# Fitting a nanobody to a bacterial guanylate kinase-like domain

A threonine on one of the target's β-strands offers its backbone to an incoming binder. Acidic residues lie nearby, and a helix alongside presents an isoleucine and two histidines. The target is a guanylate kinase-like domain-containing protein from a Berkelbacteria bacterium, and the binder is a nanobody.

Target sequence: MKPVPVLVVGPSGVGKNVIIDRIVPMFPNLEFYKTTTTRPQRTPGEDKYHFVSEEAFTRLIEAGAFLEWEEFDHHRYGTQIRHLREILDRGQYPVPRSAIDVRGVVSYKRTFPGTLAIFIAYESLGDMPDRLRRTRPMMTEQDIAGRLAIAQREMEQQDVCEATVINRAGKLDEAVEEVAQIIEHHLGLRRHSASGSVPGTQGGA

Starting nanobody: QVQLQESGGGLVQPGGSLRLSCAASGTLFRFSKMGWYRQAPGKERELVASIFPSGSTNYAESVEGRFTISRDNVKNTLYLQMNSLKPEDTAMYYCRDFFSKSWGQGTQVTVSS

All structures and outcomes here come from computational prediction, not measurement, and real binding may differ.

Numbering is sequential along each chain, with no antibody scheme. The threonine is the target's Thr164. Mutations are always in the nanobody, and the residues they touch are the target's. Each mutant is built on and compared with the working design, the best so far.

## 1. P53I + S54Q

In CDR2, Pro53 rests on the target's Thr164 and Ser54 hydrogen-bonds to Gln158. The mutant's predicted interface is far worse, so the starting design stays. No reliable pose emerges. Losing proline's rigidity or crowding the loop could be responsible.

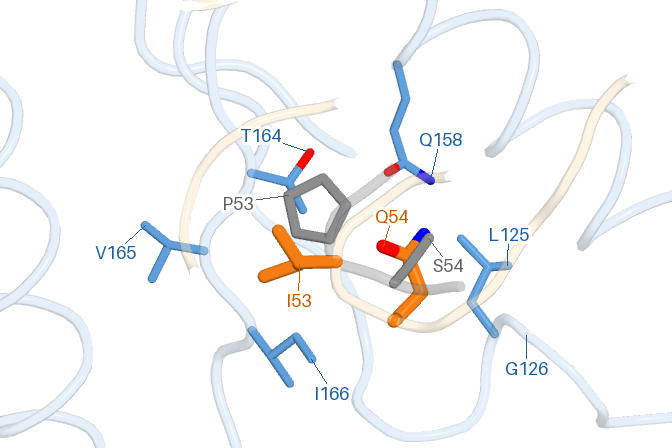
P53I + S54Q near target Gln158 and Thr164, with old side chains gray, new ones orange and target residues blue. Throughout, dashed lines are the polar contacts of just the one model drawn; some don't hold up in repeat predictions, and the text doesn't count them.

## 2. F31Y

Phe31, in CDR1, pairs its backbone with Thr164 and packs against Val165, Glu178 and Ile182. With tyrosine, the binder is predicted to hold about as tightly, and the mutation is set aside. The hydroxyl adds a hydrogen bond to Gln181, perhaps worth little where water competes.

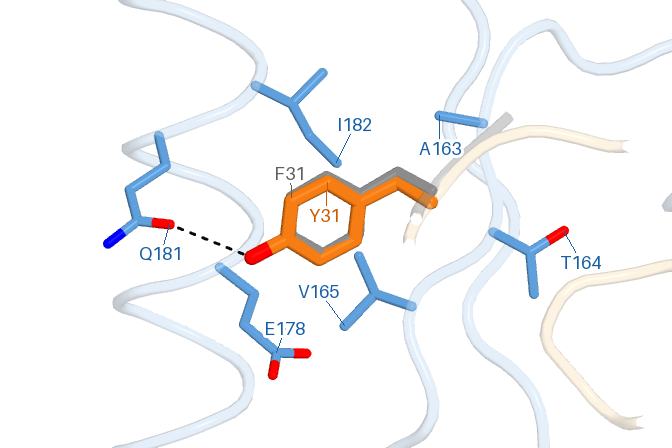
F31Y with target Thr164, Glu178, Gln181 and Ile182.

## 3. F31Y + S54T + F99L

Phe31 and Ser54 change along with CDR3's Phe99, which contacts Leu116, Glu162, Ala163, Ile182 and His186. My guess from the modelling is that the trio strengthens binding, and it becomes the working design.

Thr54 keeps the Gln158 bond and adds packing on Ile166, while the smaller Leu99 still reaches Glu162, Ala163 and His186. Since F31Y alone was neutral, the gain probably involves one or both of the others.

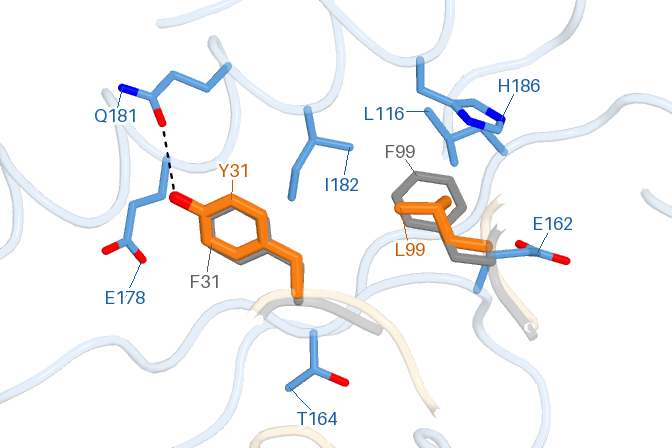
F31Y + F99L with target Glu162, Thr164, Ile182 and His186.

## 4. K101R

Lys101, in CDR3, has no steady partner. The predicted interface with arginine is about equal, so lysine stays. Arg101 bonds to the backbone of the target's Pro113, and the binder's Lys33 pairs backbones with Glu162, without evident benefit.

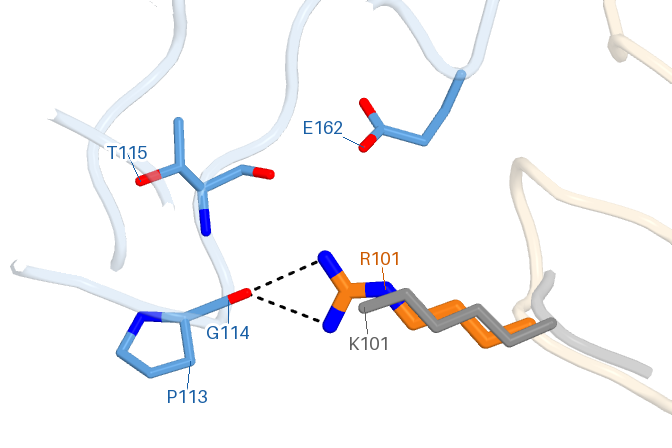
K101R near target Pro113 and Glu162.

## 5. L28K + R30Y + F52K

In CDR1, Leu28 lies on Ile182, His185 and His186, and Arg30 grazes Gln181. CDR2's Phe52 covers Gln158 and Asp159. With these mutations, the binder is expected to bind far less tightly, and they are dropped. No dependable pose forms. Swapping two hydrophobic contacts for charges is a plausible cause, though no single mutation can be blamed.

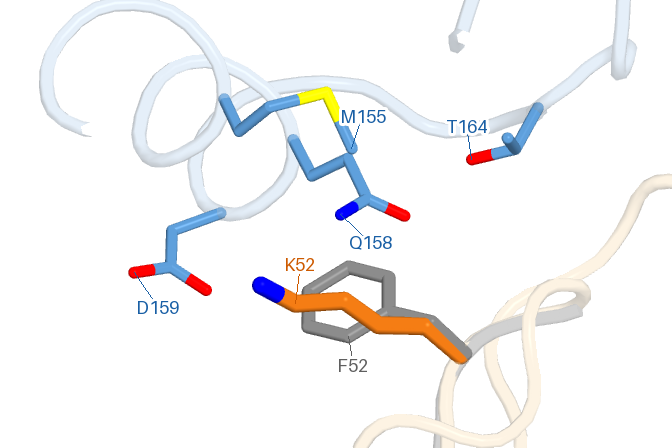
F52K laid onto the earlier design's pose, near target Gln158 and Asp159.

## 6. Y31N + K101N

Tyr31 pairs with Thr164, packs on Glu178 and Ile182, and bonds to Gln181; Lys101 has no lasting contact. I expect this pair to strengthen binding, and it is carried forward.

Asn31 keeps the backbone pairing, and its short amide adds hydrogen bonds to Thr164's backbone and to Glu178. That may help, but Asn101, despite having no steady partner, could also contribute.

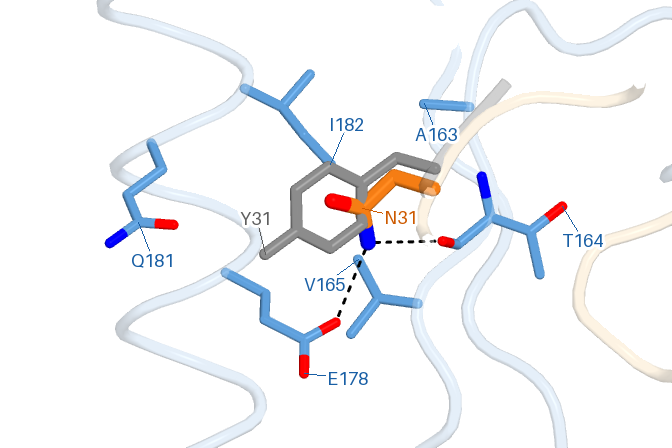
Y31N with target Thr164, Glu178 and Ile182.

## 7. F52V

Phe52 sits against Gln158 and Asp159. The predicted interface with valine is better, and F52V joins the working design. Val52 touches only Gln158, but the binder's Lys33 gains hydrogen bonds to the backbones of Asp159 and Glu162. Removing the ring probably lets this face settle closer.

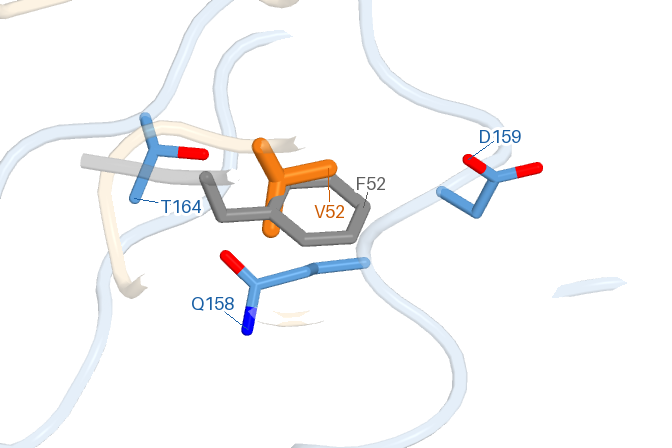
F52V beside target Gln158 and Asp159.

## 8. L99N

Leu99 now packs on Glu162, Ala163, Ile182 and His186, and its backbone bonds to His186. With asparagine, the modelled binder holds far less tightly, so leucine stays.

Asn99 bonds to Thr164's backbone and the pose shifts: Asn31 loses its backbone pairing, and Leu28 leaves the helix. A polar amide seems a poor filler for this partly hydrophobic pocket.

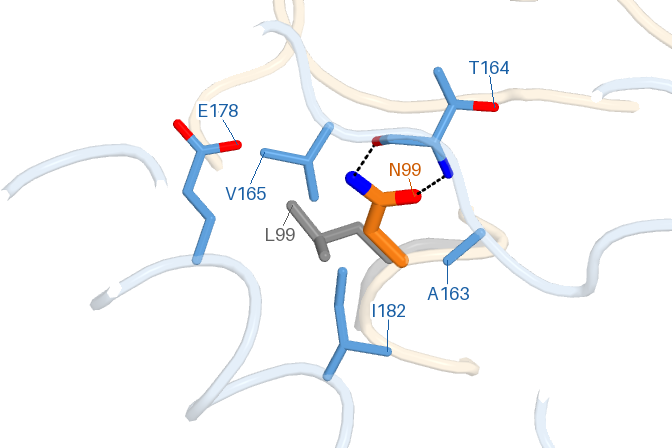
L99N in superimposed designs, with target Ala163, Thr164 and Ile182.

## 9. L99H

Histidine now replaces the same leucine between strand and helix. My reading of the prediction is that it greatly weakens binding, and it is discarded. His99 keeps Ile182 and His186 but loses Glu162 and Ala163, while Lys33 loses its pairing with Glu162. Phenylalanine fitted here earlier, so polarity is a likelier problem than size.

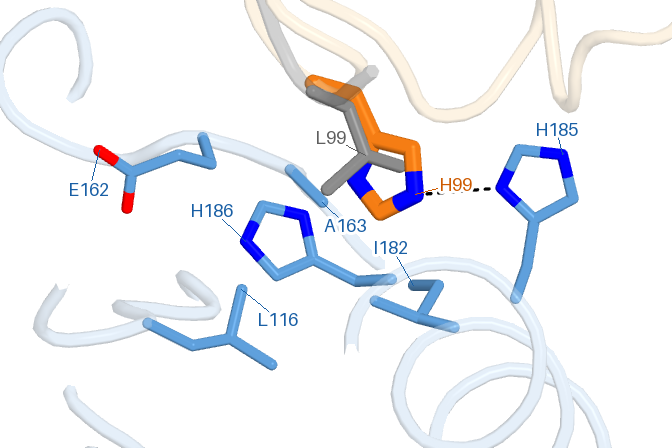
L99H among target Glu162, Ala163, Ile182 and His186.

## 10. N31Y + G55D + S56R

Asn31 bonds to Thr164 and Glu178; CDR2's Gly55 and Ser56 have no steady contacts. The predicted interface is roughly level, leaving the working design unchanged. Tyr31 gives up the side-chain hydrogen bonds, Asp55 finds no partner, and Arg56 forms a salt bridge with Asp159. Gains and losses may cancel, or all be small.

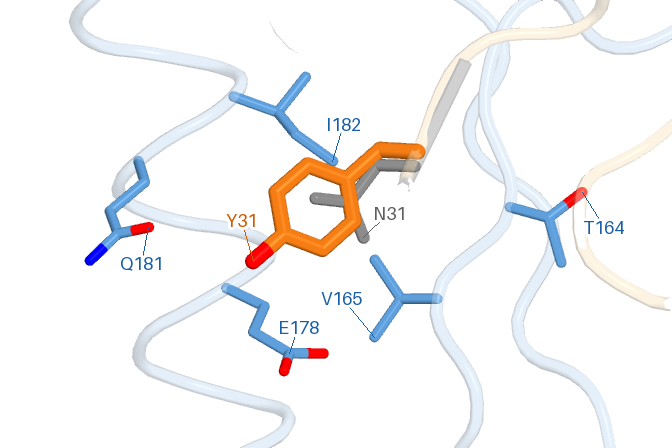
N31Y with target Thr164, Glu178 and Ile182.

## 11. L28I

Leu28 rests on Gln181, Ile182 and His185. With isoleucine, the binder is predicted to bind about as tightly, and leucine remains. Ile28 keeps the last two contacts, suggesting either aliphatic shape can cover this helix.

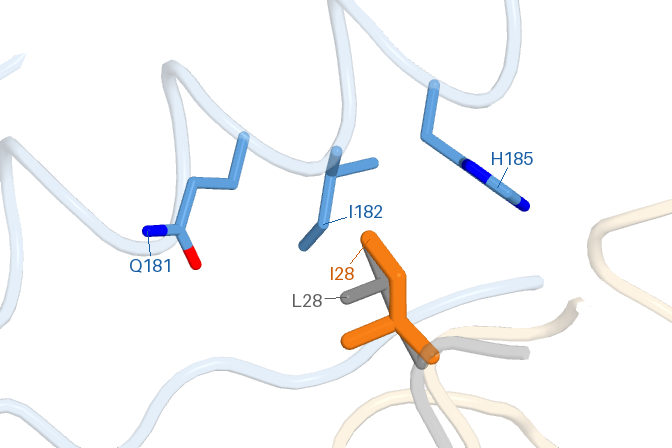
L28I against target Gln181, Ile182 and His185.

## 12. N31K

Lysine replaces Asn31 and its amide bonds to Thr164 and Glu178. I expect this to weaken binding, so it is not kept. Lys31 retains the backbone pairing and packs on Glu178 and Ile182, but forms no salt bridge. Tyrosine makes the same contacts, so these alone don't explain the drop; a partly buried, unpaired charge might.

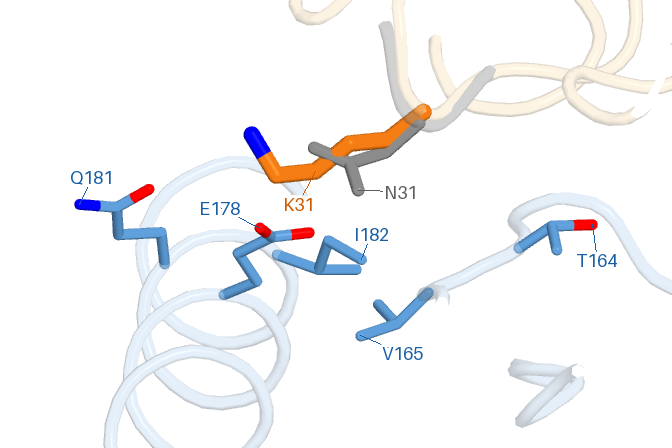
N31K near target Thr164, Glu178 and Ile182.

## 13. V52T + P53I + F98L

Val52 touches Gln158, Pro53 touches Thr164, and CDR3's Phe98 brushes Glu162. The predicted interface is far worse, and the set is dropped. Yet contacts increase: Thr52 bonds to Gln158, Ile53 reaches Ile166, and Ser56 bonds to Asp159. P53I also appeared in the first mutant, hinting that proline's hold on loop shape matters.

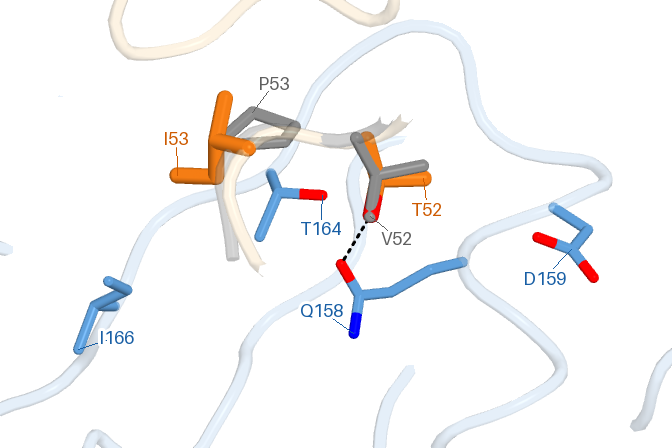
V52T + P53I with target Gln158, Thr164 and Ile166.

## 14. N31Y + F98Y

Asn31 bonds to Thr164 and Glu178, while Phe98 only skims Glu162. With two tyrosines, the binder is expected to hold about as tightly, and neither is adopted. Tyr31 keeps the backbone pairing and Tyr98 stays peripheral. Asparagine's extra bonds look replaceable by packing.

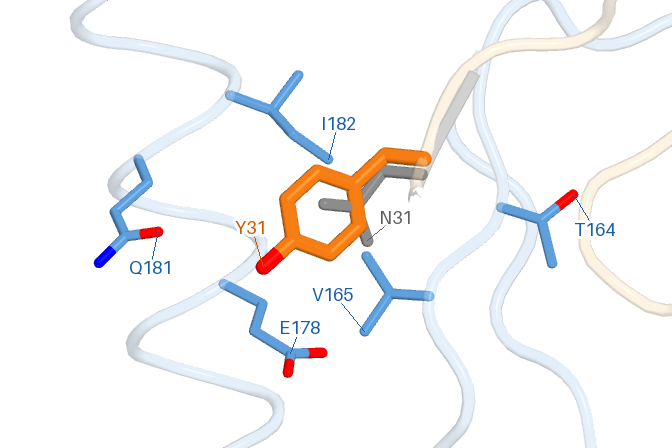
N31Y beside target Thr164, Glu178 and Ile182.

## 15. N31L + S50N + N58D

Asn31 changes with two CDR2 residues: Ser50, at the fringe of Asp159, and Asn58, which hydrogen-bonds to it. My guess from the model is that binding stays about the same, so nothing is kept. Leu31 packs on Glu178 and Ile182, and Asn50 remains marginal. Asp58 puts a like charge near Asp159 with no evident net cost.

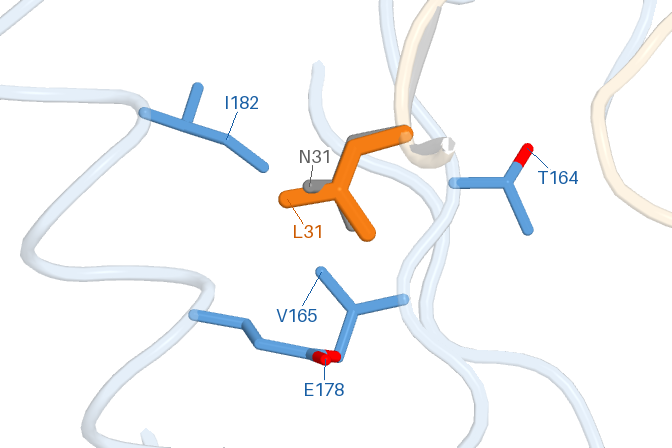
N31L with target Thr164, Glu178 and Ile182.

## 16. F98P

Phe98 makes only glancing contact with Glu162. The predicted interface with proline is about equal, and phenylalanine stays. Pro98 packs on Glu162 and gains a backbone bond with His186, while the binder's Ser100 bonds to His185. The aromatic ring appears dispensable.

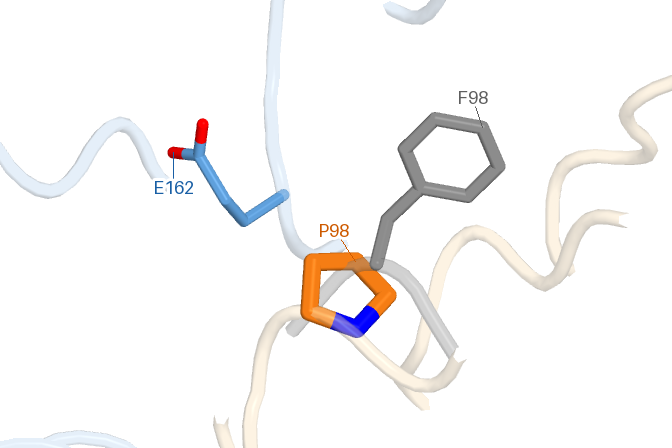
F98P next to target Glu162.

## 17. R30A + N31W

Arg30 hardly reaches Glu178, whereas Asn31 bonds to it and to Thr164. With this pair, the modelled binder holds about as tightly, and the working design stands. Ala30 has no steady contact. Trp31 keeps the backbone pairing, bonds to Glu178 and spreads over Gln181 and Ile182. Leu28 loses Ile182, so the large ring may simply take over its neighbor's packing.

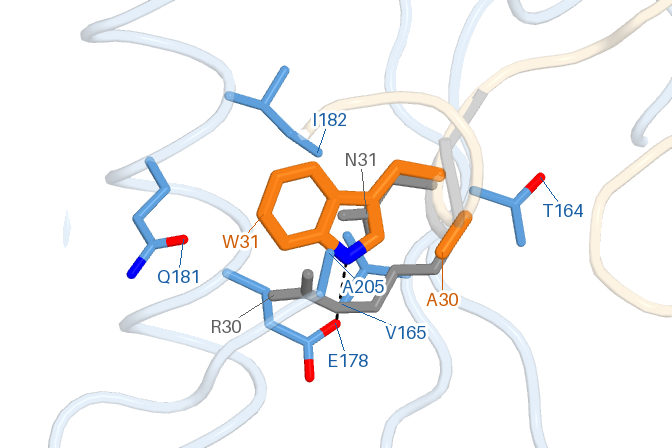
R30A + N31W near target Thr164, Glu178, Gln181 and Ile182.

## 18. V52T

Val52 packs on Gln158. I expect threonine to leave binding about unchanged, so valine remains. The similarly shaped Thr52 keeps that contact and adds a hydrogen bond to it. This points to P53I or F98L in mutant 13, more likely P53I given how tolerant position 98 seems.

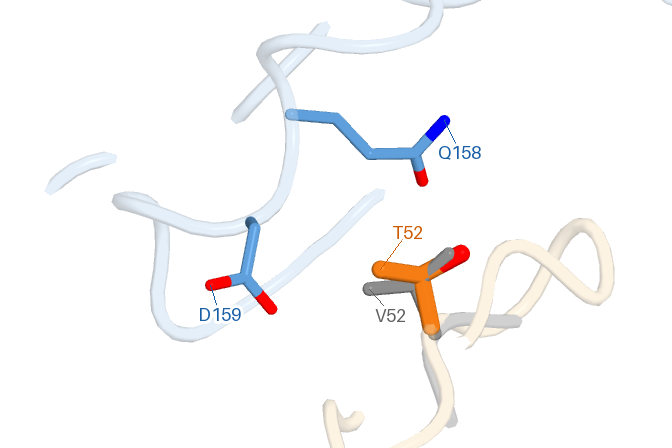
V52T beside target Gln158 and Asp159.

## What this target wants

The best design is mutant 7, carrying F31N + F52V + S54T + F99L + K101N. Its interface is confidently modelled and predicted to be far better than the starting one.

Final nanobody: QVQLQESGGGLVQPGGSLRLSCAASGTLFRNSKMGWYRQAPGKERELVASIVPTGSTNYAESVEGRFTISRDNVKNTLYLQMNSLKPEDTAMYYCRDFLSNSWGQGTQVTVSS

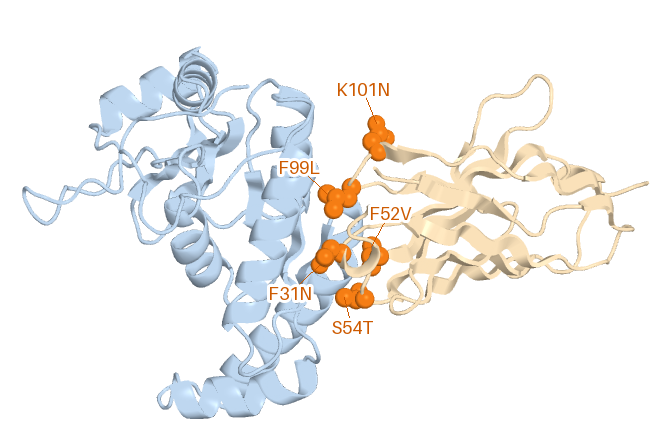
The final complex, with the target pale blue, the binder pale orange and side chains changed from the start as orange spheres.

The predictions favor a hydrophobic residue at binder position 99, with leucine nestled among the target's Ala163, Ile182 and His186, and leucine or isoleucine at 28 over Ile182 and His185. Position 31 should pair its backbone with Thr164. Asparagine suits it, though uncharged alternatives from leucine to tryptophan appear tolerated.

In CDR2, they favor a small branched residue at 52, probably proline at 53, and threonine at 54 reaching Gln158 and Ile166. This accompanies a close approach by Lys33, which forms a salt bridge with Asp159 and pairs backbones with Glu162. Positions 30 and 98 seem permissive.

The things to avoid are asparagine or histidine at 99, lysine at 31, a bulky ring at 52 and, less certainly, replacing Pro53 or putting lysines at 28 and 52. Extra hydrogen bonds at the rim seldom improve the prediction.